# Redesigning a minibinder against CheW

The target is the purine-binding chemotaxis protein CheW from Deferribacter.

Target sequence: MIKELLNKKLKREVIVVKKDEKSFIQFKVGGISLLLDMSNVFVVLEYKQIVELPGAPSHILGIIYYQGEVIPIVDLKGIFNEATTFRTENTRFVIIKYNNELIGIFADEVLGIKNINKALLKQTDEDFFSATVKLSDEINKVIDIEKFYNKLKVS

Starting binder: GRPPTEEERVLEEFIRVYEREHGRLFARIEELEASGGDEEELARVKAEKSSVIDLLLRLQRRLREARRRRQ

Predicted structure:
């Protein structure tokens, strides 16, 4: 009964991306709205208890386990000069895959998937970003995955 | 906390099912990209992956709401 009712109410929307568009996951870190190319999104997870790593750099909160993988969770607020926030019920881990490595971003909120016309993307010289775009009166910054990954891979 | 309600258990089951579906779609995308596969098929699978992620986000929201009602 409940399973059937939920199945009827949960419609799977087809996300169609036009040739002149790019698809992004939109999320917030502190007061900053971010976009990450969906091609790099492995999965979005609800909060899971983070296992802290003594001696890790300040942007690394620790690790989580997911389907047999060990995934480091990073907090970008220090890099963005934003105040640290605690987890809430809106907290998500945006797990990216790049160069066969998984990294989770501690997101204060995930707003959804946005298809954006490429012509609206304005190039930027800001560190870690490739472009900006204004959505609903708010500037969104597109993460440059290569610059981001190289900054976060501390060795 | 209190034990999960039937609604919560059903939502958790749906989330597990669609997480597996997402995993299969991700693997398919990697295959197509590695083989230089059909551009149209790659676009269709990418759209399906995005749709599954969107559904997972909505399922997660409903589960959060169900947990609030229990407390």
């Amino acid at each position: 009964m409940i399973k059937e009712l939920l199945n009827k109410k949960l419609k799977r929307e087809v996300i169609v991306v036009k040739k002149d568009e790019k698809s992004f996951i939109q999320f917030k870190v502190g007061g900053i709205s971010l976009l990450l190319d969906m091609s790099n999104v492995f999965v979005v997870l609800e909060y899971k208890q983070i296992v802290e790593l003594p001696g890790a750099p300040s942007h690394i909160l620790g690790i989580i386990y997911y389907q047999g993988e060990v995934i480091p969770i990073v907090d970008l607020k220090g890099i963005f000069n934003e105040a640290t926030t605690f987890r809430t019920e809106n907290t998500r881990f945006v797990i990216i895959k790049y160069n066969n490595e998984l990294i989770g971003i501690f997101a204060d909120e995930v707003l959804g998937i946005k298809n954006i016309n490429k012509a609206l993307l304005k190039q930027t010289d800001e560190d870690f970003f490739s472009a900006t775009v204004k959505l609903s009166d708010e500037i969104n910054k597109v993460i440059d995955i290569e610059k981001f990954y190289n900054k976060l891979k501390v060795s | 906390g209190r034990p999960p309600t039937e609604e919560e258990r059903v939502l958790e089951e749906f989330i597990r099912v669609y997480e597996r579906e997402h995993g299969r779609l991700f693997a398919r995308i990697e295959e197509l990209e590695a083989s230089g596969g059909d551009e149209e098929e790659l676009a269709r699978v990418k759209a399906e992956k995005s749709s599954v992620i969107d559904l997972l986000l909505r399922l997660q929201r409903r589960l959060r709401e169900a947990r609030r009602r229990r407390q």

All structures and outcomes here come from computation, and no affinity has been measured.

## Variant 1

E21Y+Q60W+R64Y places aromatic rings on both binder helices. E21 grazes target R12, while Q60 hydrogen-bonds to the target's V44 backbone and R92 and leans on E46. R64 lies against target E89, near the like-charged R92.

Scored together, the predicted verdict is a large loss. The binder no longer docks reliably. Bulky rings may suit the charged patch around target R92 poorly, but no single change can be blamed.

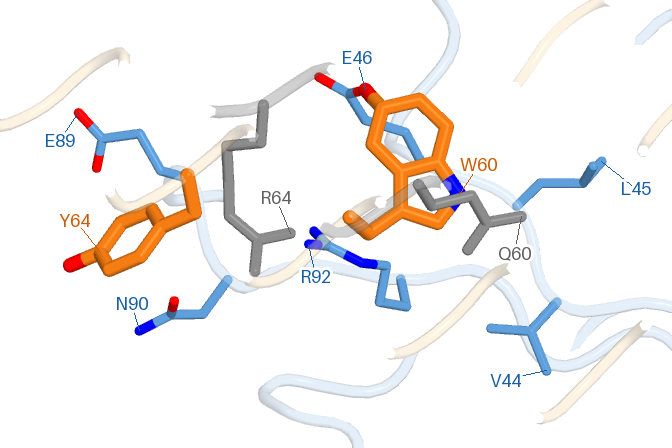
Q60W and R64Y near target V44, E46, E89 and R92, with old side chains gray, new ones orange and target residues blue. Only one of the repeated predictions is pictured each time, with dashes for its possible hydrogen bonds; the text goes by what most predictions agree on, which may be fewer bonds.

## Variant 2

S50H enlarges a serine on the binder's second helix that rests against target I15.

Against the current lead, predicted binding is about unchanged. The histidine keeps I15 and also reaches target M38, so there seems to be room for a ring here but little reward for it.

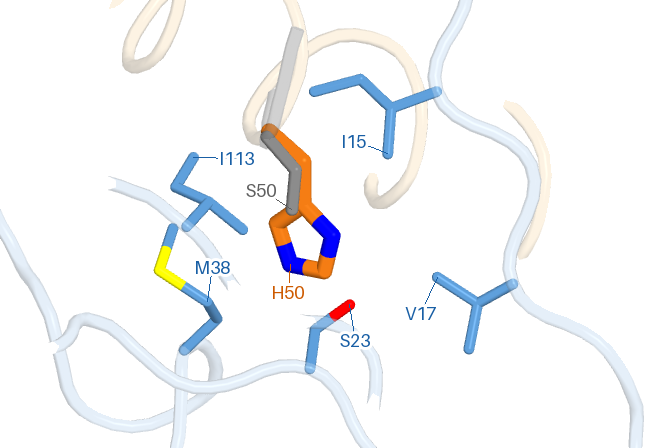
S50H with target I15 and M38.

## Variant 3

R58E reverses the charge of a second-helix residue that hydrogen-bonds to the backbone of target K11.

The modelled effect is inconsequential. The glutamate finds no lasting partner, binder F14 leaves target K3 and N7, and binder D54 is no longer near the like-charged target E13. The arginine's hydrogen bond appears dispensable.

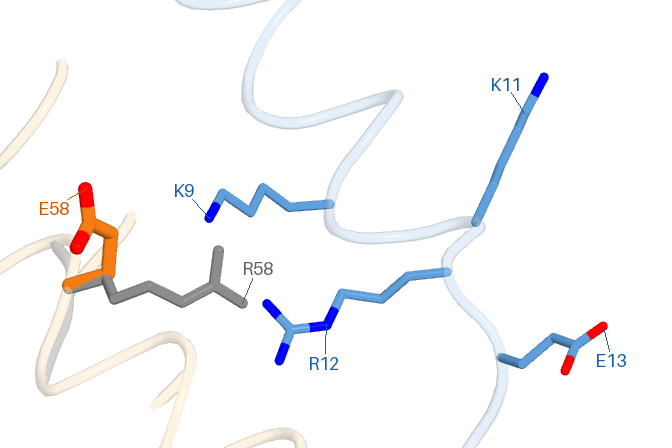
R58E with target K11, R12 and E13.

## Variant 4

L11V shortens a side chain on the binder's first helix that touches target L6.

The predicted verdict is neutral. Valine still meets L6, suggesting that a smaller hydrophobic group serves equally well.

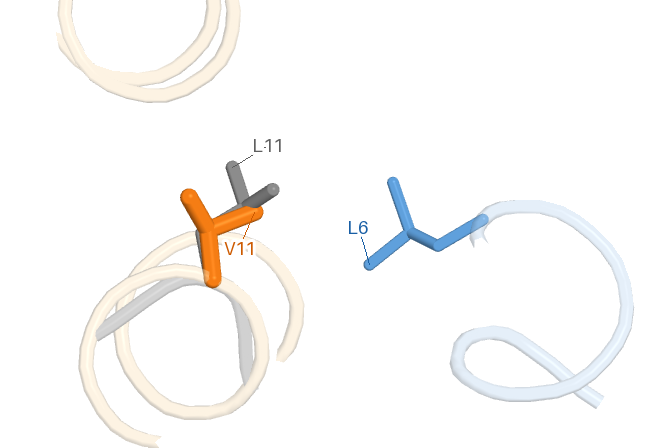
L11V beside target L6.

## Variant 5

S51L replaces a second-helix serine that hydrogen-bonds to the backbone of target E13 and I15.

The change is predicted to leave a poorer binder than the current lead, with no dependable placement on the target. Leucine has no hydroxyl to offer that loop, and its bulk probably crowds a spot where the two chains run close.

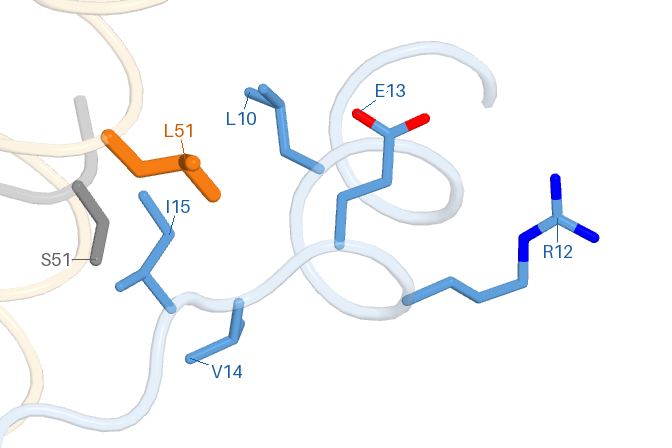
S51L beside the target loop of E13, V14 and I15.

## Variant 6

A47V+R64F+R68H alters the binder's second helix. A47 brushes target I15, R64 lies against target E89, and R68 forms a salt bridge with that glutamate.

The variant scores as detrimental to predicted binding, and its docking is uncertain. Removing both positive charges beside E89 is a plausible cause, though the valine may contribute. As in variant 1, a ring at binder position 64 is part of an unfavorable combination.

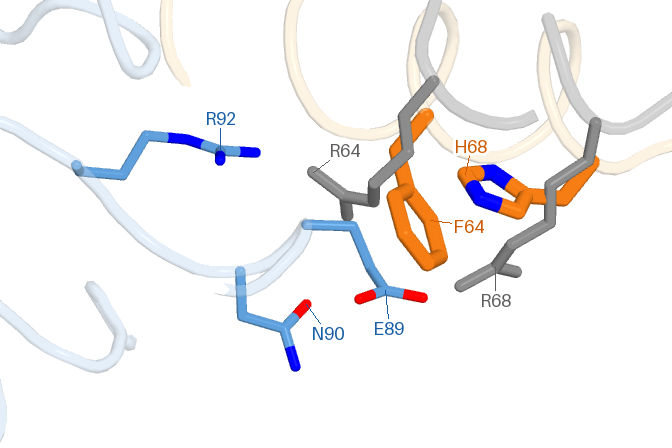
R64F and R68H with target E89, N90 and R92.

## Variant 7

E19K reverses a charge on the binder's first helix, where the glutamate lies against target Y66 and hydrogen-bonds to it.

Scoring gives a large predicted loss, and no trustworthy complex emerges. A carboxylate is a good acceptor for a tyrosine hydroxyl, and lysine cannot fill that role, which may explain the drop.

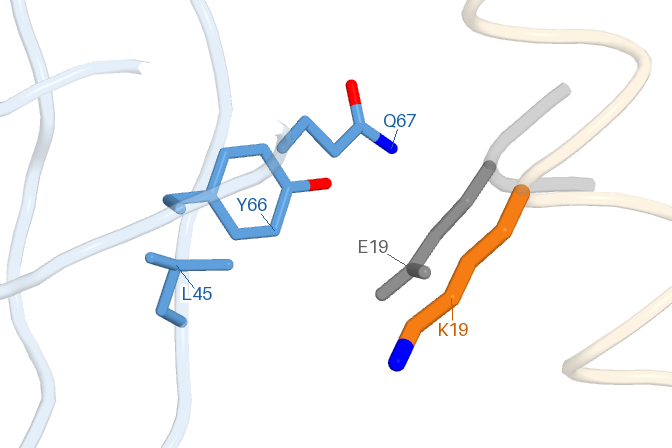
E19K with target L45, Y66 and Q67.

## Variant 8

L63N makes a second-helix residue polar. The leucine only skims target E46.

Relative to the current lead, binding is expected to stay much the same. Asparagine skims E46 too, so this position probably sits too far out for its chemistry to matter much.

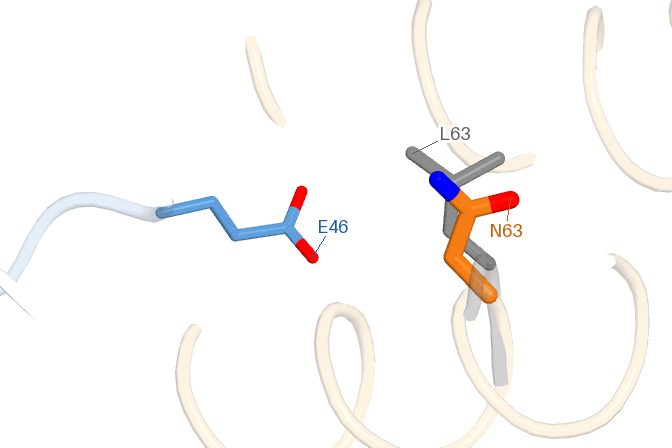
L63N near target E46.

## Variant 9

G23I adds a branched side chain to the binder's first helix, where glycine has no persistent contact with the target.

In the prediction this is strongly beneficial, and the variant becomes the current lead. I23 nestles against target F42, V43 and Y66. Binder H22 trades its packing against F42 and V43 for target V41, while binder E19 gains target L45 and binder I53 gains target V44. The likely reason is that isoleucine covers a hydrophobic patch that glycine cannot reach. Replacing glycine may also steady the helix.

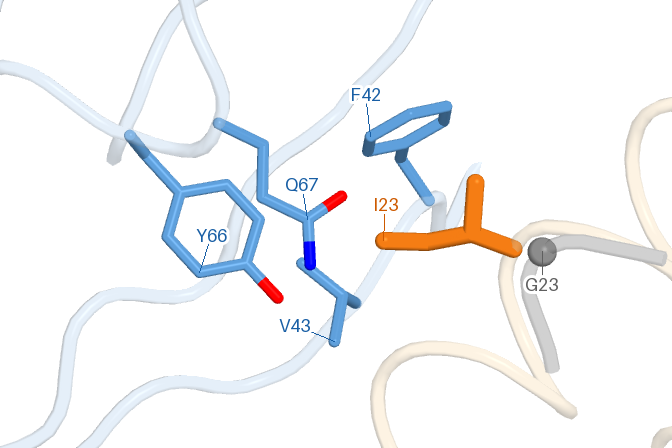
G23I with target F42, V43 and Y66.

## Variant 10

F14E+R58H+R67L changes both binder helices. F14 rests on target K3 and L6, R58 hydrogen-bonds to the target K11 backbone, and R67 pairs with target E46.

The computed verdict is neutral. None of the new residues holds a contact, and binder E6 and V10 lose packing against the target's N-terminal helix. However, binder R64 takes over the salt bridge to E46, and binder H22 regains packing against target F42. The lost contacts seem minor or replaceable.

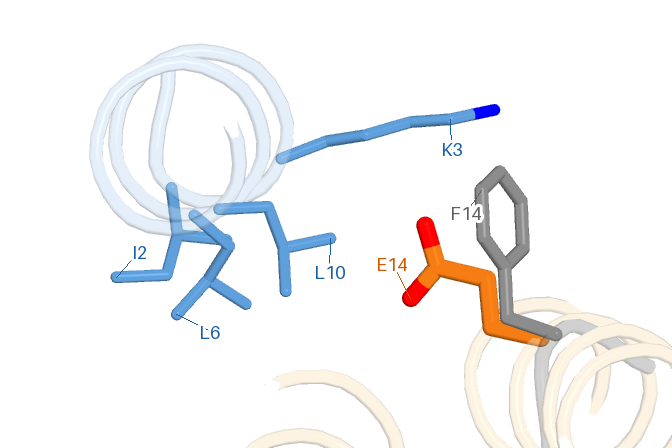
F14E with target I2, K3, L6 and L10.

## Variant 11

Q60Y replaces the second-helix glutamine that hydrogen-bonds to the target's V44 backbone and R92 while lying against E46 and R92.

The prediction is for weaker binding than the current lead. Tyrosine keeps the backbone bond and adds contact with target L45, but the hydrogen bond to R92 disappears and binder L57 loses target V44. Together with the tryptophan in variant 1, this suggests that a slim amide fits here better than a ring.

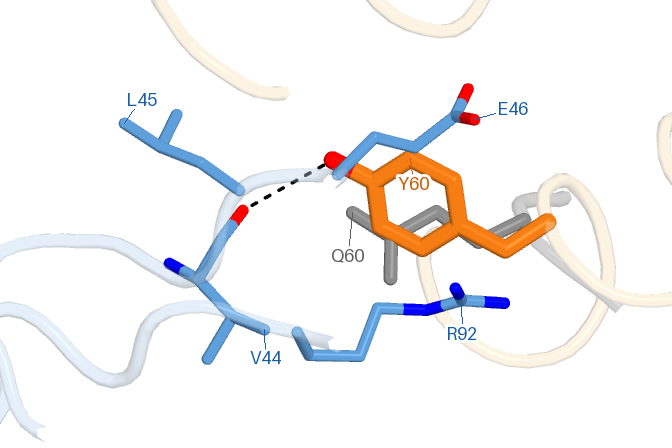
Q60Y with target V44, L45, E46 and R92.

## Variant 12

L11M puts a more flexible side chain in place of the binder leucine touching target L6.

The predicted effect is negligible. Methionine keeps L6, and binder L55 gains target R12, while binder H22 and I53 lose target V41 and V44, respectively. As with valine, the exact hydrophobic shape seems unimportant.

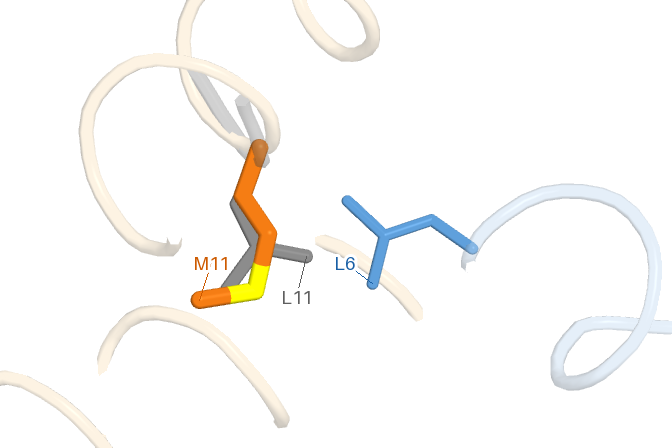
L11M beside target L6.

## Variant 13

L11I+R20T+L57Y spans both binder helices. L11 touches target L6, R20 grazes target Q67, and L57 sits against target V44, V110 and G112.

Scored as a set, the predicted verdict is a large loss. I11 hardly reaches L6, and T20 has no stable partner. Y57 stays against V110 and hydrogen-bonds to its backbone but gives up V44 and G112. Binder E19 also loses target V43 and L45, although it gains a hydrogen bond to Q67. Since position 11 tolerates other changes and R20 is peripheral, an oversized tyrosine is the main suspect, though it is not tested alone.

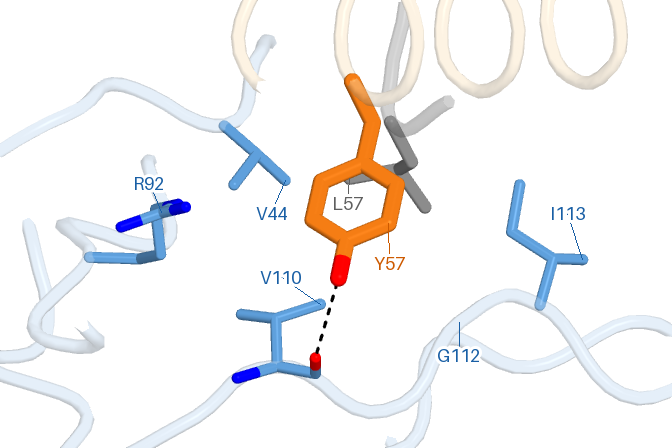
L57Y with target V44, V110 and G112.

## Variant 14

E19I makes a first-helix position hydrophobic. In the current lead, the glutamate lies against target V43, L45 and Y66 and hydrogen-bonds to Y66.

The change is predicted to leave a far poorer binder, whose position on the target is unresolved. Despite the greasy surroundings, isoleucine does not substitute for glutamate. Both it and the earlier lysine lack an acceptor for Y66, which points to that hydrogen bond as important.

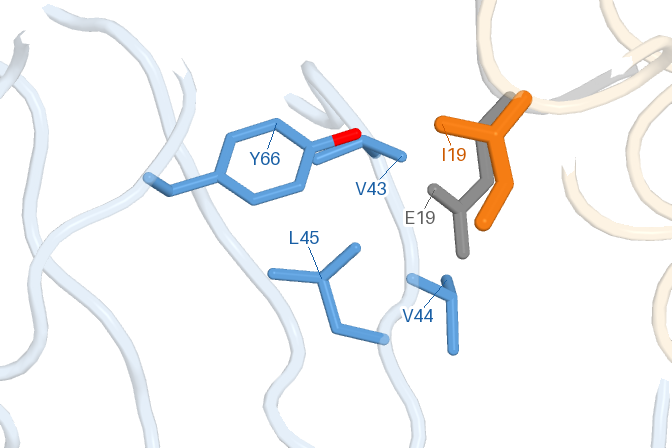
E19I with target V43, L45 and Y66.

## Variant 15

Y18K+S50D+L63A introduces opposite charges on the two binder helices and trims a leucine. Y18 brushes target R12, S50 rests against target I15, and L63 skims target E46.

The modelled verdict is detrimental. K18 sits near the like-charged R12, although binder E21 gains a salt bridge to that arginine. D50 keeps I15, reaches target M38 and hydrogen-bonds to target S23, while A63 loses touch. Binder H22, F26 and L57 each shed some packing. Charge repulsion or a carboxylate among hydrophobic residues could be responsible, and this variant cannot separate them.

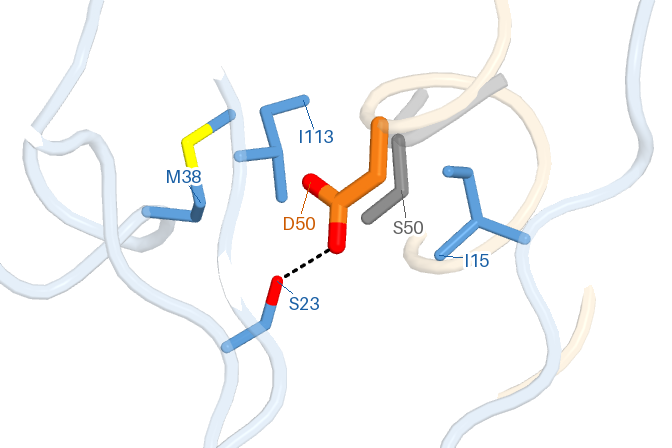
S50D with target I15, S23 and M38.

## Variant 16

F26E+E30M+K49L changes both binder helices. F26 covers target N40, V41, F42 and K97, E30 forms a salt bridge with K97, and K49 hydrogen-bonds to the backbone of target M38 and V41.

The predicted result is a large loss, with no convincing bound arrangement. Putting a charge in place of the well-packed ring is a likely cost, but the accompanying loss of polar partners leaves the blame unassigned.

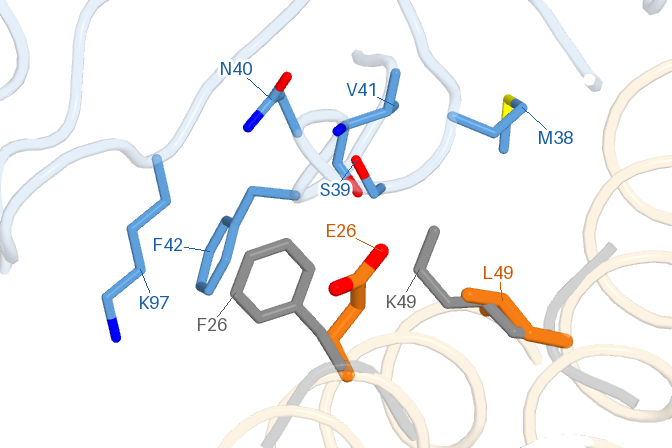
F26E and K49L, with the variant laid onto the earlier design's pose, near target M38, V41, F42 and K97.

## Variant 17

L59T puts a small polar side chain on the binder's second helix, where leucine touches target L10.

Predicted binding improves, and this variant takes over as the current lead. Threonine itself makes no lasting contact. Instead, target I2 moves from binder E6 and V10 to binder E13, F14 and V17, and V10 loses target L6. The target's N-terminal helix may be settling into a better position, but the contacts do not clearly explain the gain.

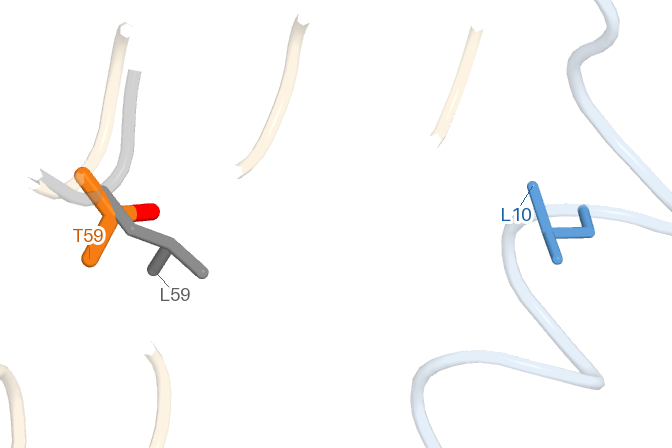
L59T near target L10.

## Variant 18

F14M+I53M+R64K makes fairly conservative changes on both binder helices. F14 touches target I2, and I53 rests against target M38 and I113. R64 lies against target E89 and hydrogen-bonds to N90, near the like-charged R92.

The combination scores as beneficial in the model and becomes the current lead. M14 keeps I2, and M53 extends its contacts to target V43 and V44. K64 keeps E89 and N90 without the close approach to R92. Binder H22 gains target V41, while binder L57 loses target I113. Fuller hydrophobic packing and less repulsion could both help, but neither is isolated.

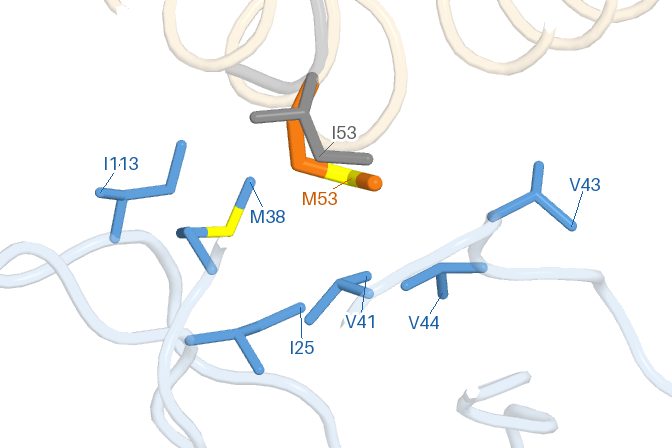
I53M with target M38, V43, V44 and I113.

## Variant 19

K49T shortens the second-helix lysine that hydrogen-bonds to the backbone of target M38 and V41.

The computed verdict is neutral, so the current lead stands. Threonine only grazes M38, binder E30 gains packing against target K97, and binder H22 loses target V41. The lysine's bonds appear optional, which shifts suspicion in variant 16 toward the other changes.

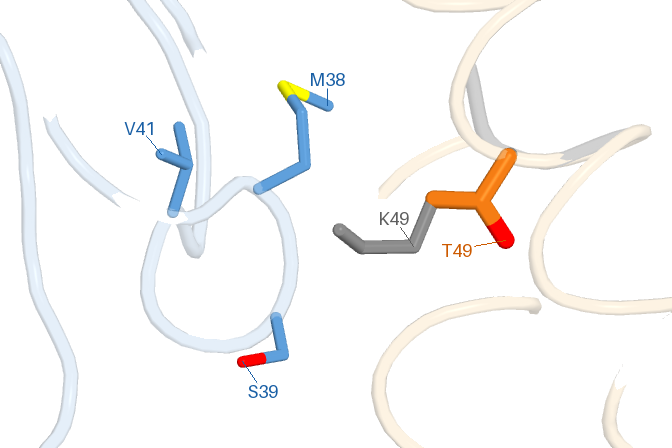
K49T with target M38, S39 and V41.

## Final design

The best design overall is variant 18, carrying F14M+G23I+I53M+L59T+R64K. It is predicted to bind far better than the starting binder, with a confidently modelled interface.

Final sequence: GRPPTEEERVLEEMIRVYEREHIRLFARIEELEASGGDEEELARVKAEKSSVMDLLLRTQRRLKEARRRRQ

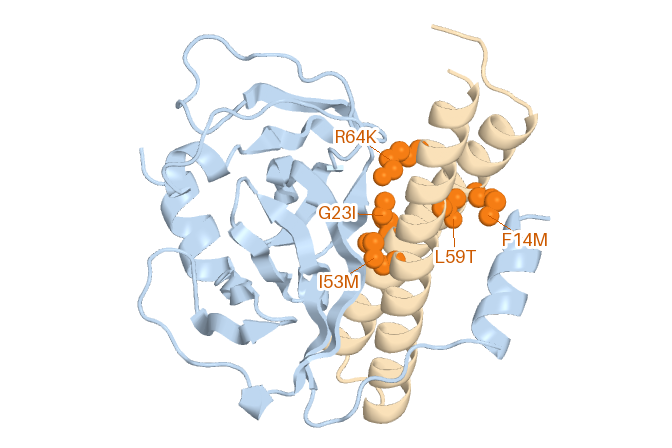
The final complex, with the target pale blue, the binder pale orange and side chains that differ from the start as orange spheres.

## What this target wants

The predictions favor hydrophobic cover over the target's V41–L45 stretch and its neighbors Y66, V110 and I113. The clearest support is for isoleucine at binder position 23. An aromatic ring at 26, methionine at 53 and leucine at 57 complete that surface, although evidence for these comes from combined changes.

The models also favor particular polar groups on the binder: glutamate at 19 for target Y66, serine at 51 for the backbone around target I15, and glutamine at 60 for target V44 and R92. Positive side chains at binder 64 and 68 appear to suit target E89. Threonine is preferred over leucine at binder 59, for unclear reasons, while binder positions 11, 49, 58 and 63 tolerate the single changes tried.

The predictions argue against replacing binder E19, putting bulk at 51 or placing a ring at 60, and more tentatively against rings at 57 and 64 or a charge at 26. Added bulk pays off in these models where it covers open hydrophobic surface and leaves those key hydrogen bonds intact.